# Reading a minibinder interface on Protein UXT

A phenylalanine on one strand of Protein UXT offers its aromatic ring to a binder, within a broad site of strands and helices. Here an 88-residue minibinder is mutated against that site. All structures are computed, and every verdict on binding comes from assessing those models rather than from measurement.

Target sequence: MTSGTSVINDKVLQYETFISEVLRRDLQKVLEQRDAVYEKIAQYLQLKNTIQSIQESGSKELKTDVDLGCNFYVQAHVPDASRIYVAVGYGFFVEFTHAEALKFIEKKTNQLTEYTEVLTKDAAKIKANIRMVLEGLRELQGLKDLPEDRRREVF

Starting binder: GEVIINQPFFILFGDDVALELPVEIRIPEDILDSPAPPRLRRLLLQGRPVFRLLKQTPRVDDDDDDDSDLILEVEDDDGNRFTLRFRR

The two are predicted to dock like this:
């Protein structure tokens, strides 16, 4: 049988390995997922701003000058921008009025925001588990290092 | 004189986030009399223009129509950057 100090050292290694190889990895994955959802929300907000700018012009017609470089310009214009095509998934575009497109975007961003809330809860659970294991690790080290300070570490 | 071509523009905000605009392109006659710029040929002859949005400059001020320009800084598949200014 191993000595009492050897048993404590084995538990310390187990806790450290669990934190580093399981809990921190799982936390990283959840946070990466949430960041990807935030990026998608930002993309929809940019699209919303573009559509709102088109709507605020009050015009069915949009005109643009396209700079081709080397001092060449061509005029491009949208003769009727009152209805626009927006991607809805799987490579499909659907024709919307401005109001319909803004409503679609609001629905998508609300769904995505709800998902970020789920991911935030998941991250909080993993962080709580990391704190719990760290507190256990401190207790194990305290058994070895009496009468040393019993400070609580904050994660 | 001008030659008029209708072609949709696709503006990509992300992988699944995109806007398609039906665009009418007006080409001045004097551009057609000489070797066309490579970017013009790419835009007009190779198919539908696809642009990735780099930056949007929206105007939130409603006081003046001249201040309502929509400015999109975009990049095509070859890394060429364009400014699309949409005026009322």
């Amino acid at each position: 049988m191993t000595s009492g100090t050897s048993v404590i050292n084995d538990k310390v290694l187990q806790y450290e390995t669990f934190i580093s190889e399981v809990l921190r990895r799982d936390l990283q994955k959840v946070l990466e997922q949430r960041d990807a959802v935030y990026e998608k929300i930002a993309q929809y907000l940019q699209l919303k701003n573009t559509i709102q700018s088109i709507q605020e012009s009050g015009s069915k017609e949009l005109k643009t000058d396209v700079d081709l470089g080397c001092n060449f310009y061509v005029q491009a214009h949208v003769p009727d921008a009152s209805r626009i095509y927006v991607a809805v998934g799987y490579g499909f575009f659907v024709e919307f009025t401005h109001a319909e497109a803004l409503k679609f975007i609001e629905k998508k961003t609300n769904q995505l925001t709800e998902y970020t809330e789920v991911l935030t809860k998941d991250a909080a659970k993993i962080k709580a588990n990391i704190r719990m294991v760290l507190e256990g690790l401190r207790e194990l080290q305290g058994l070895k290092d009496l009468p040393e300070d019993r400070r609580r570490e904050v994660f | 004189g001008e030659v008029i071509i209708n072609q949709p523009f696709f503006i990509l905000f992300g992988d699944d986030v995109a806007l398609e605009l039906p665009v009418e392109i007006r080409i001045p006659e004097d551009i057609l009399d000489s070797p066309a710029p490579p970017r013009l040929r790419r835009l007009l002859l190779q198919g539908r223009p696809v642009f990735r949005l780099l930056k949007q400059t929206p105007r939130v001020d409603d006081d003046d129509d001249d201040d309502s320009d929509l400015i999109l800084e975009v990049e095509d598949d070859d890394g060429n950057r364009f400014t699309l200014r949409f005026r009322r």

At the start, the binder's Phe10, Ala18 and Glu20 meet that ring, the target's Phe93. Binder strands 3, 4 and 7 form backbone hydrogen bonds with target strands. Mutations are always in the binder, and each mutant is compared with the parent, the best design so far.

## Leu19Lys

What happens when lysine replaces this leucine in strand 3?

Result: Predicted affinity decreases sharply, and the starting design remains the parent. Leu19 rests against the target's Ile84. With lysine, the model cannot place the binder reliably, plausibly because a charge is costly to bury against a hydrophobic side chain.

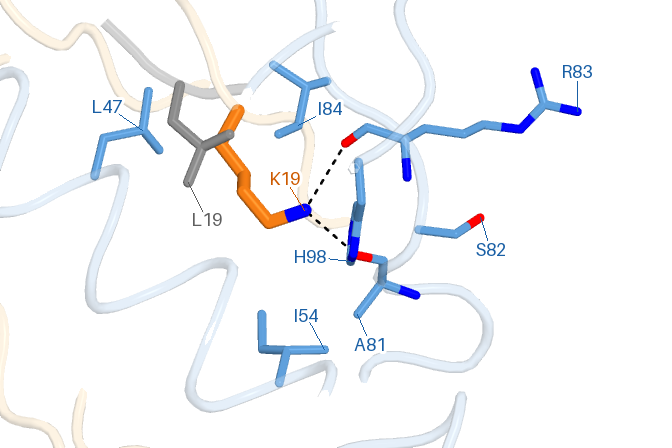
Leu19Lys near target Leu47, Ile54 and Ile84, with the old side chain gray, the new one orange and target residues blue. Here and below, any dashes link polar atoms that lie close in one sampled model; the discussion ignores those that don't recur across predictions.

## Phe13Val

How does a smaller hydrophobic residue fare in strand 2?

Result: Predicted affinity increases, and this mutant becomes the parent. Phe13 lies along the target helix at Gln46, Leu47 and Thr50; valine trades Thr50 for Gln43. Elsewhere, binder Phe9 and Ile27 reach target Val66 and Val74, and binder Gln56 gains a hydrogen bond to target Gln46. The benefit may come from this wider resettling.

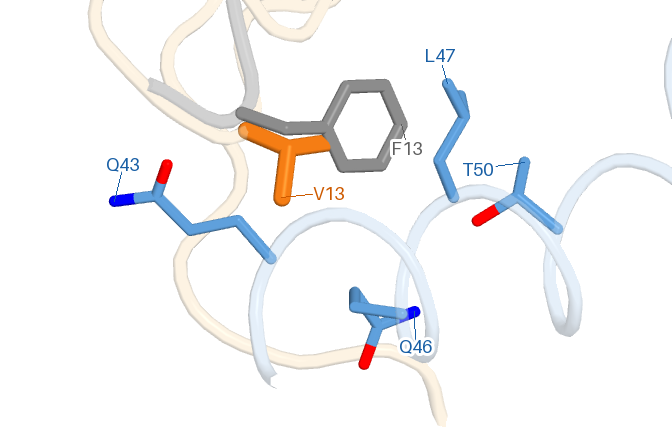
Phe13Val beside target Gln43, Gln46, Leu47 and Thr50.

## Phe10Ile + Asp69Phe + Phe82Ile

What follows from removing two phenylalanines and introducing another?

Result: The combination is predicted to be advantageous and becomes the parent. Ile10 keeps the contact with target Phe93, while Ile82 only grazes target Asp67. In strand 6, Asp69 touches target Ser57, whereas Phe69 spreads across Ser53, Ile54, Ser57 and Leu62. Covering that partly hydrophobic patch is a plausible source of the gain, though no mutation is isolated.

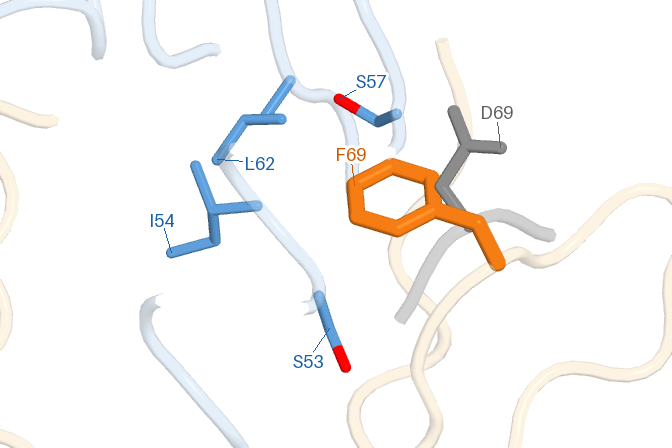
Asp69Phe with target Ser53, Ile54, Ser57 and Leu62.

## Phe9Trp + Glu20Met + Leu72Glu

What do a larger ring and a relocated acid do?

Result: Predicted affinity is essentially unchanged, so the parent stays. Trp9 covers target Val66 and Ala76 as phenylalanine does, and Met20 preserves the glutamate's contacts with target Tyr85 and Phe93. In strand 6, Glu72 hydrogen-bonds to target Thr50, which leucine merely brushes, but binder Arg39 loses its salt bridge to target Asp67.

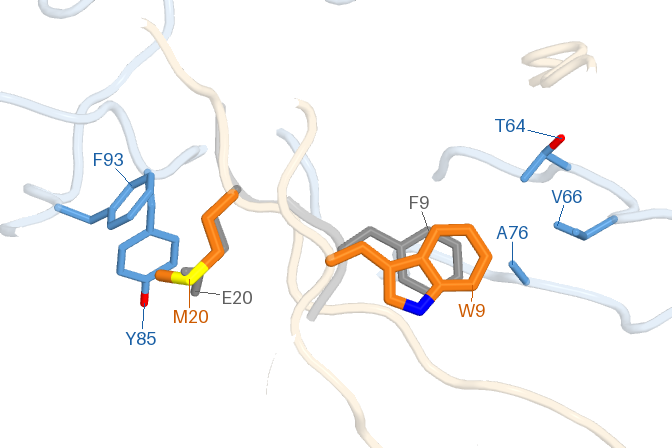
Glu20Met and Phe9Trp with target Thr64, Val66, Ala76, Tyr85 and Phe93.

## Leu84Gln

What is the effect of a polar side chain in strand 7?

Result: Glutamine is predicted to be tolerated but is not carried forward. Leu84 skims the target's Thr64, Asp65 and Val66; Gln84 hydrogen-bonds to Thr64 and the Asp65 backbone. Those bonds may only repay the cost of removing the amide from water.

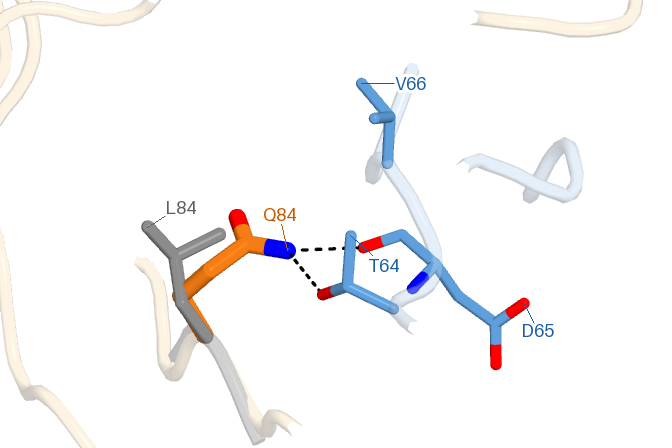
Leu84Gln next to target Thr64, Asp65 and Val66.

## Glu20Met

How does this strand 3 mutation behave alone?

Result: The mutant is about as likely to bind as the parent, by the model, and is set aside. Both residues pair with the backbone of target Tyr85 and lie against Tyr85 and Phe93. The rings probably need only a stretch of aliphatic chain, which either provides.

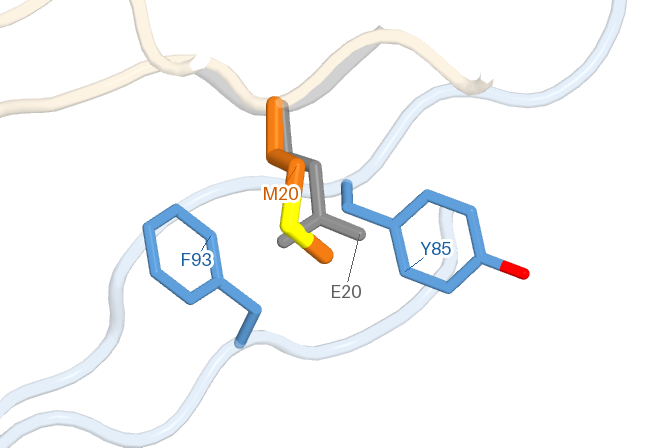
Glu20Met beside target Tyr85 and Phe93.

## Val13Phe

What happens when phenylalanine returns to position 13?

Result: Predicted affinity holds steady, and valine stays. Val13 now touches target Gln43 and Gln46; the ring reaches Gln46, Leu47 and Thr50, while binder Asp15 loses a backbone hydrogen bond with target Lys40. Valine's earlier advantage therefore seems to depend on the surrounding sequence.

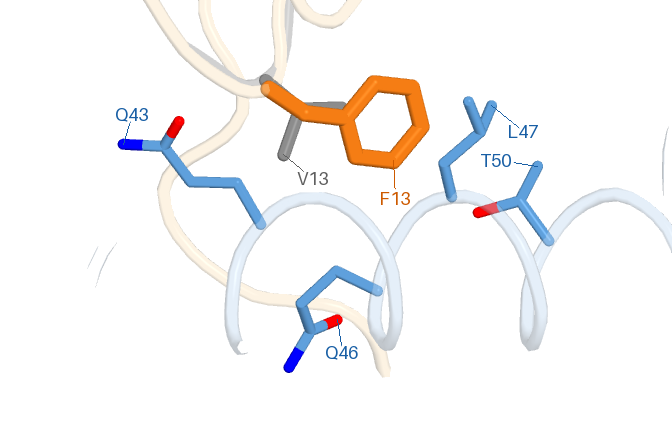
Val13Phe with target Gln43, Gln46, Leu47 and Thr50.

## Arg26Gln

Does the positive charge in strand 4 matter?

Result: Its removal is predicted to be tolerated, with no gain to carry forward. Arginine and glutamine both hydrogen-bond to target Gln75 from backbone to backbone, an interaction that needs no particular charge.

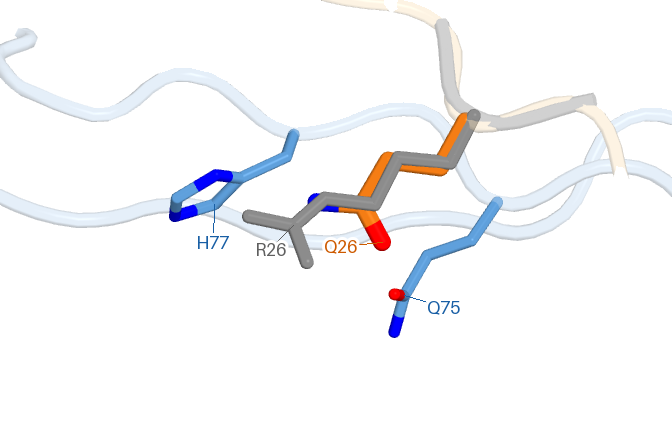
Arg26Gln near target Gln75 and His77.

## Val13Phe + Glu20Met + Arg26Gln

How do these mutations behave together?

Result: Predicted affinity again stays level, and the parent is retained. Phe13 extends to target Leu47 and Thr50, while Met20 and Gln26 keep their strand pairing. Binder Asp16 gains a salt bridge to target Lys40, but binder Gln56 loses hydrogen bonds to the target helix backbone, so the changes may cancel.

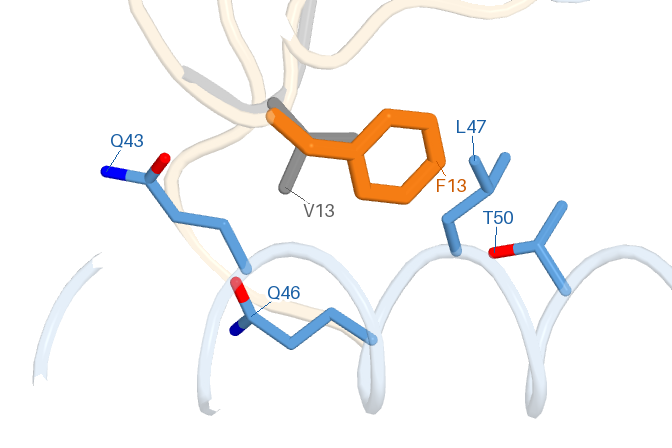
Val13Phe from the combined mutant, with target Gln43, Gln46, Leu47 and Thr50.

## Glu24Gln

What does exchanging an acid for an amide do in strand 4?

Result: The exchange is predicted to be neutral and is not kept. Glutamine matches glutamate's shape, backbone pairing with target His77 and contact with target Pro79. The charge appears dispensable.

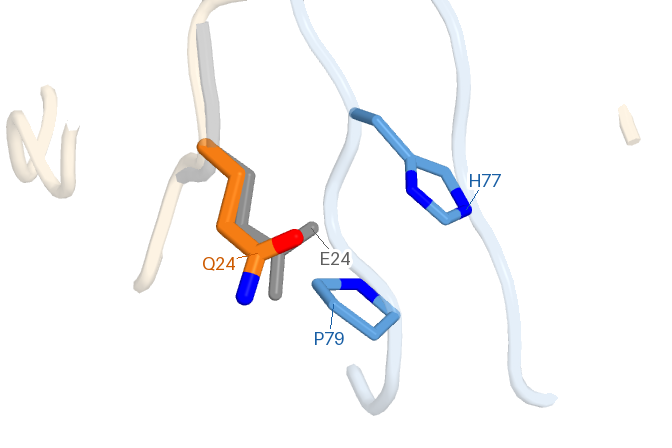
Glu24Gln beside target His77 and Pro79.

## Asp15Glu + Leu21Ala + Phe69Gly

What happens when one side chain lengthens and two shrink?

Result: This mutant is far less likely to bind, by the model, and is discarded. In the parent, loop residue Asp15 has a backbone hydrogen bond with target Lys40, Leu21 lightly touches target Ile54, Val78 and Ile84, and Phe69 covers the patch around target Ile54 and Leu62. The mutant yields no dependable complex. Lost hydrophobic bulk is a likely cause, but the mutations cannot be separated.

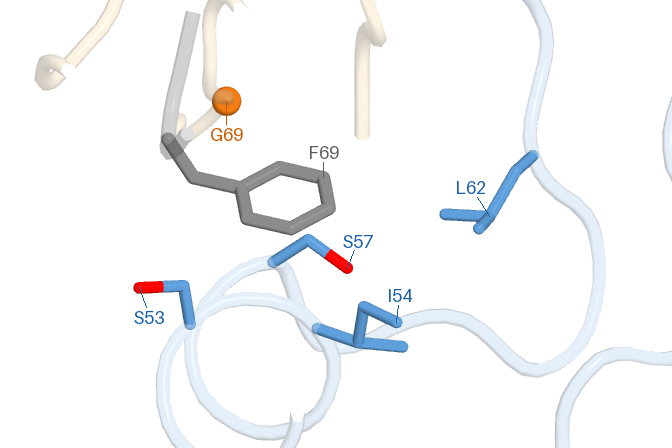
Phe69Gly with target Ser53, Ile54, Ser57 and Leu62.

## Phe9Trp

How does tryptophan in strand 2 fare by itself?

Result: Predicted affinity shows no real change, so Phe9 remains. The larger ring adds target Thr64 to the Val66 and Ala76 contacts. Meanwhile, binder Pro37 leaves target Leu68 and binder Arg39 loses its salt bridge to target Asp67, perhaps offsetting the added surface.

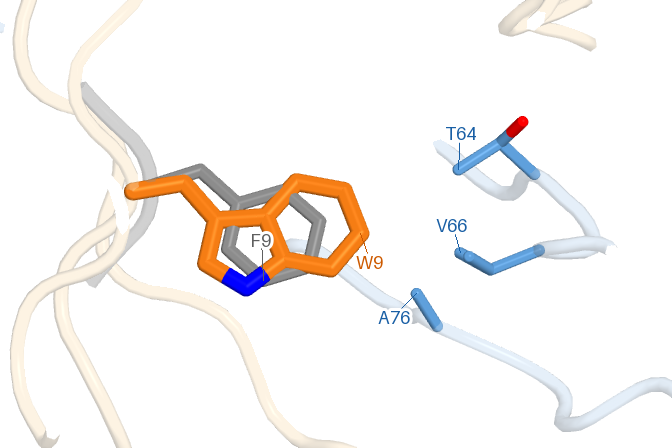
Phe9Trp with target Thr64, Val66 and Ala76.

## Glu24Gly + Arg59Ala + Phe86Tyr

What comes of trimming two charged residues and adding a hydroxyl?

Result: The set is predicted to be severely damaging and is dropped. In the parent, Glu24 pairs with target His77, loop residue Arg59 touches target Glu56, and Phe86 in strand 7 sits against target Leu62 and Thr64. The model finds no trustworthy arrangement for the mutant. Glycine could loosen strand 4, or the hydroxyl could be buried unpaired, but neither explanation is isolated.

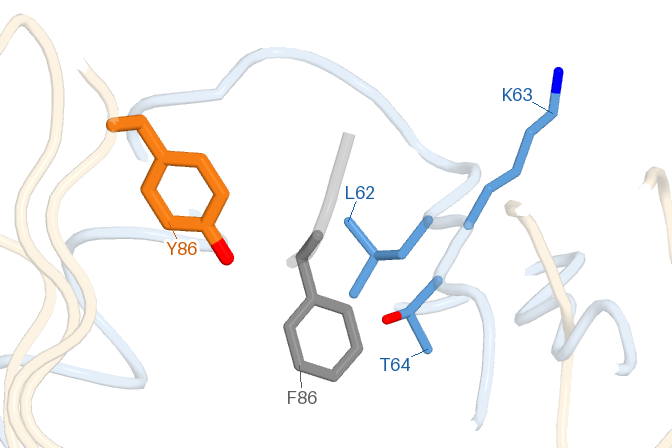
Phe86Tyr laid onto the parent's pose, with target Leu62, Lys63 and Thr64.

## Leu19Asn

How does an uncharged polar residue fare at position 19?

Result: Predicted affinity decreases steeply, and leucine stays. Asparagine is close to leucine in size, yet the binder no longer docks convincingly. Together with the lysine mutant, this suggests that the position facing target Ile84 needs a hydrophobic side chain, and that merely avoiding charge is insufficient.

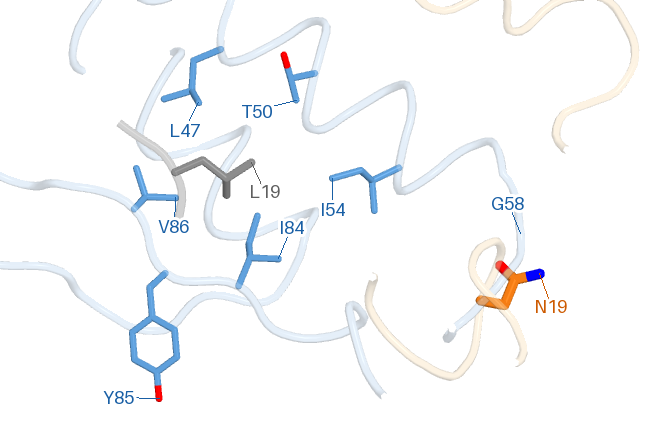
Leu19Asn laid onto the parent's pose, near target Leu47, Ile54, Ile84 and Val86.

## Asp16Gly + Glu20Met + Glu24Gln

What is the effect of removing three acidic side chains?

Result: The combination is predicted to be tolerated, and the parent stands. Loop residue Asp16 makes only glancing contacts, of which glycine retains those with target Tyr44 and Ala87. Met20 and Gln24 preserve the pairing with target Tyr85 and His77. None of these charges seems essential.

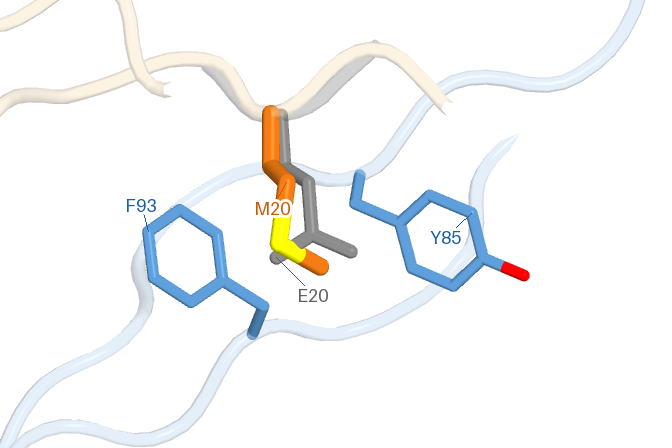
Glu20Met from the combined mutant, beside target Tyr85 and Phe93.

## Leu40Val

What does a shorter, branched side chain do in helix 2?

Result: Predicted affinity decreases, so Leu40 is retained. Valine keeps leucine's contact with target Leu68 and adds Phe72, while neighboring Pro37 and Arg39 lose their Leu68 contact and Asp67 salt bridge, respectively. Phe9Trp incurs those losses without penalty, so the contacts do not fully explain the decline. Valine's poorer fit to helical geometry may contribute.

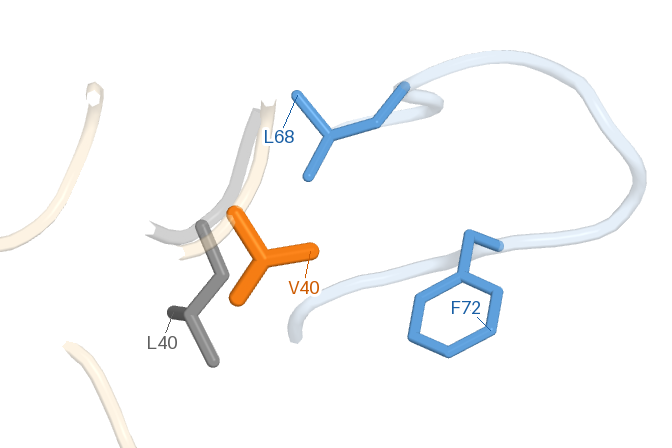
Leu40Val with target Leu68 and Phe72.

## Val13Pro + Glu20Ser + Arg39Glu

How do a proline, a serine and a charge reversal combine?

Result: The model makes this mutant much less likely to bind, and it is not kept. Pro13 retains target Gln43 and Gln46 and adds Leu47, but lacks the backbone NH used in strand pairing. Ser20 keeps its backbone bond yet no longer lies against target Tyr85. Glu39 replaces a salt bridge to target Asp67 with a potentially repulsive charge. Any of these could contribute.

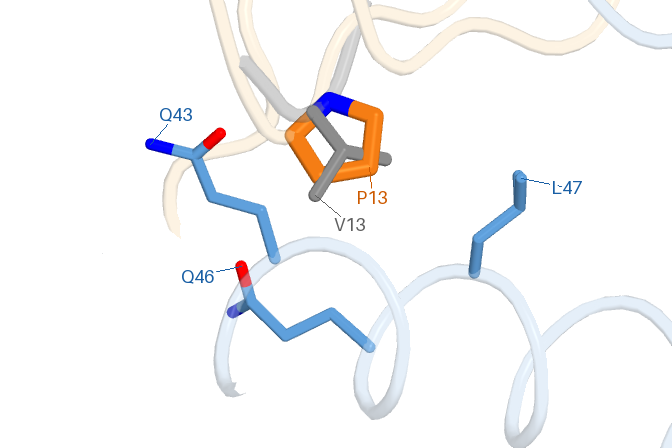
Val13Pro beside target Gln43, Gln46 and Leu47.

## Arg88Lys

Does the choice of basic residue at the C-terminus matter?

Result: Lysine leaves predicted affinity about where it is and is not adopted. Like arginine, it hydrogen-bonds to the backbone of target Ser57 and touches Ser57 and Ser59, so either long basic side chain appears to serve.

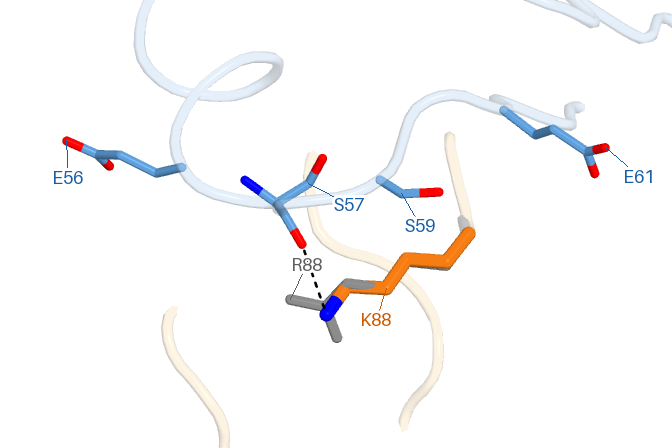
Arg88Lys near target Glu56, Ser57, Ser59 and Glu61.

## What the target asks of a binder

The best design carries Phe10Ile + Phe13Val + Asp69Phe + Phe82Ile. Its interface is modelled with confidence, and its predicted affinity is far above that of the starting binder.

Final binder: GEVIINQPFIILVGDDVALELPVEIRIPEDILDSPAPPRLRRLLLQGRPVFRLLKQTPRVDDDDDDDSFLILEVEDDDGNRITLRFRR

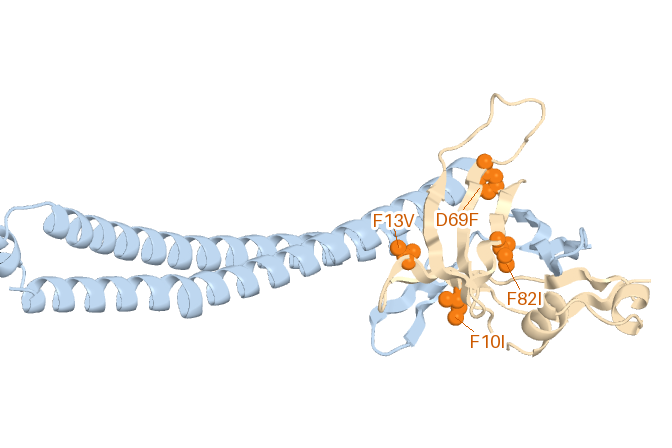
The final complex, with the target pale blue, the binder pale orange and side chains that differ from the start shown as orange spheres.

The predictions favor hydrophobic side chains arranged around paired strands. Binder positions 18, 20, 24, 26 and 87 pair with the backbones of target Ala87, Tyr85, His77, Gln75 and Lys63. The charges at 20, 24 and 26 are optional when long, neutral side chains replace them.

The clearest preferences are leucine at binder position 19, against target Ile84, and leucine over valine at 40, against target Leu68. Phenylalanine at 69, over target Ile54 and Leu62, is also favored, although that evidence comes from combined mutations. Position 9 accepts phenylalanine or tryptophan over target Val66 and Ala76, position 13 takes valine or phenylalanine along the target helix, and position 88 takes arginine or lysine.

Above all, the predictions argue against polar or charged residues at 19. More tentatively, they discourage glycine or proline in the interface strands, trimming the side chains at 20 and 21, and placing an acid at 39 opposite target Asp67.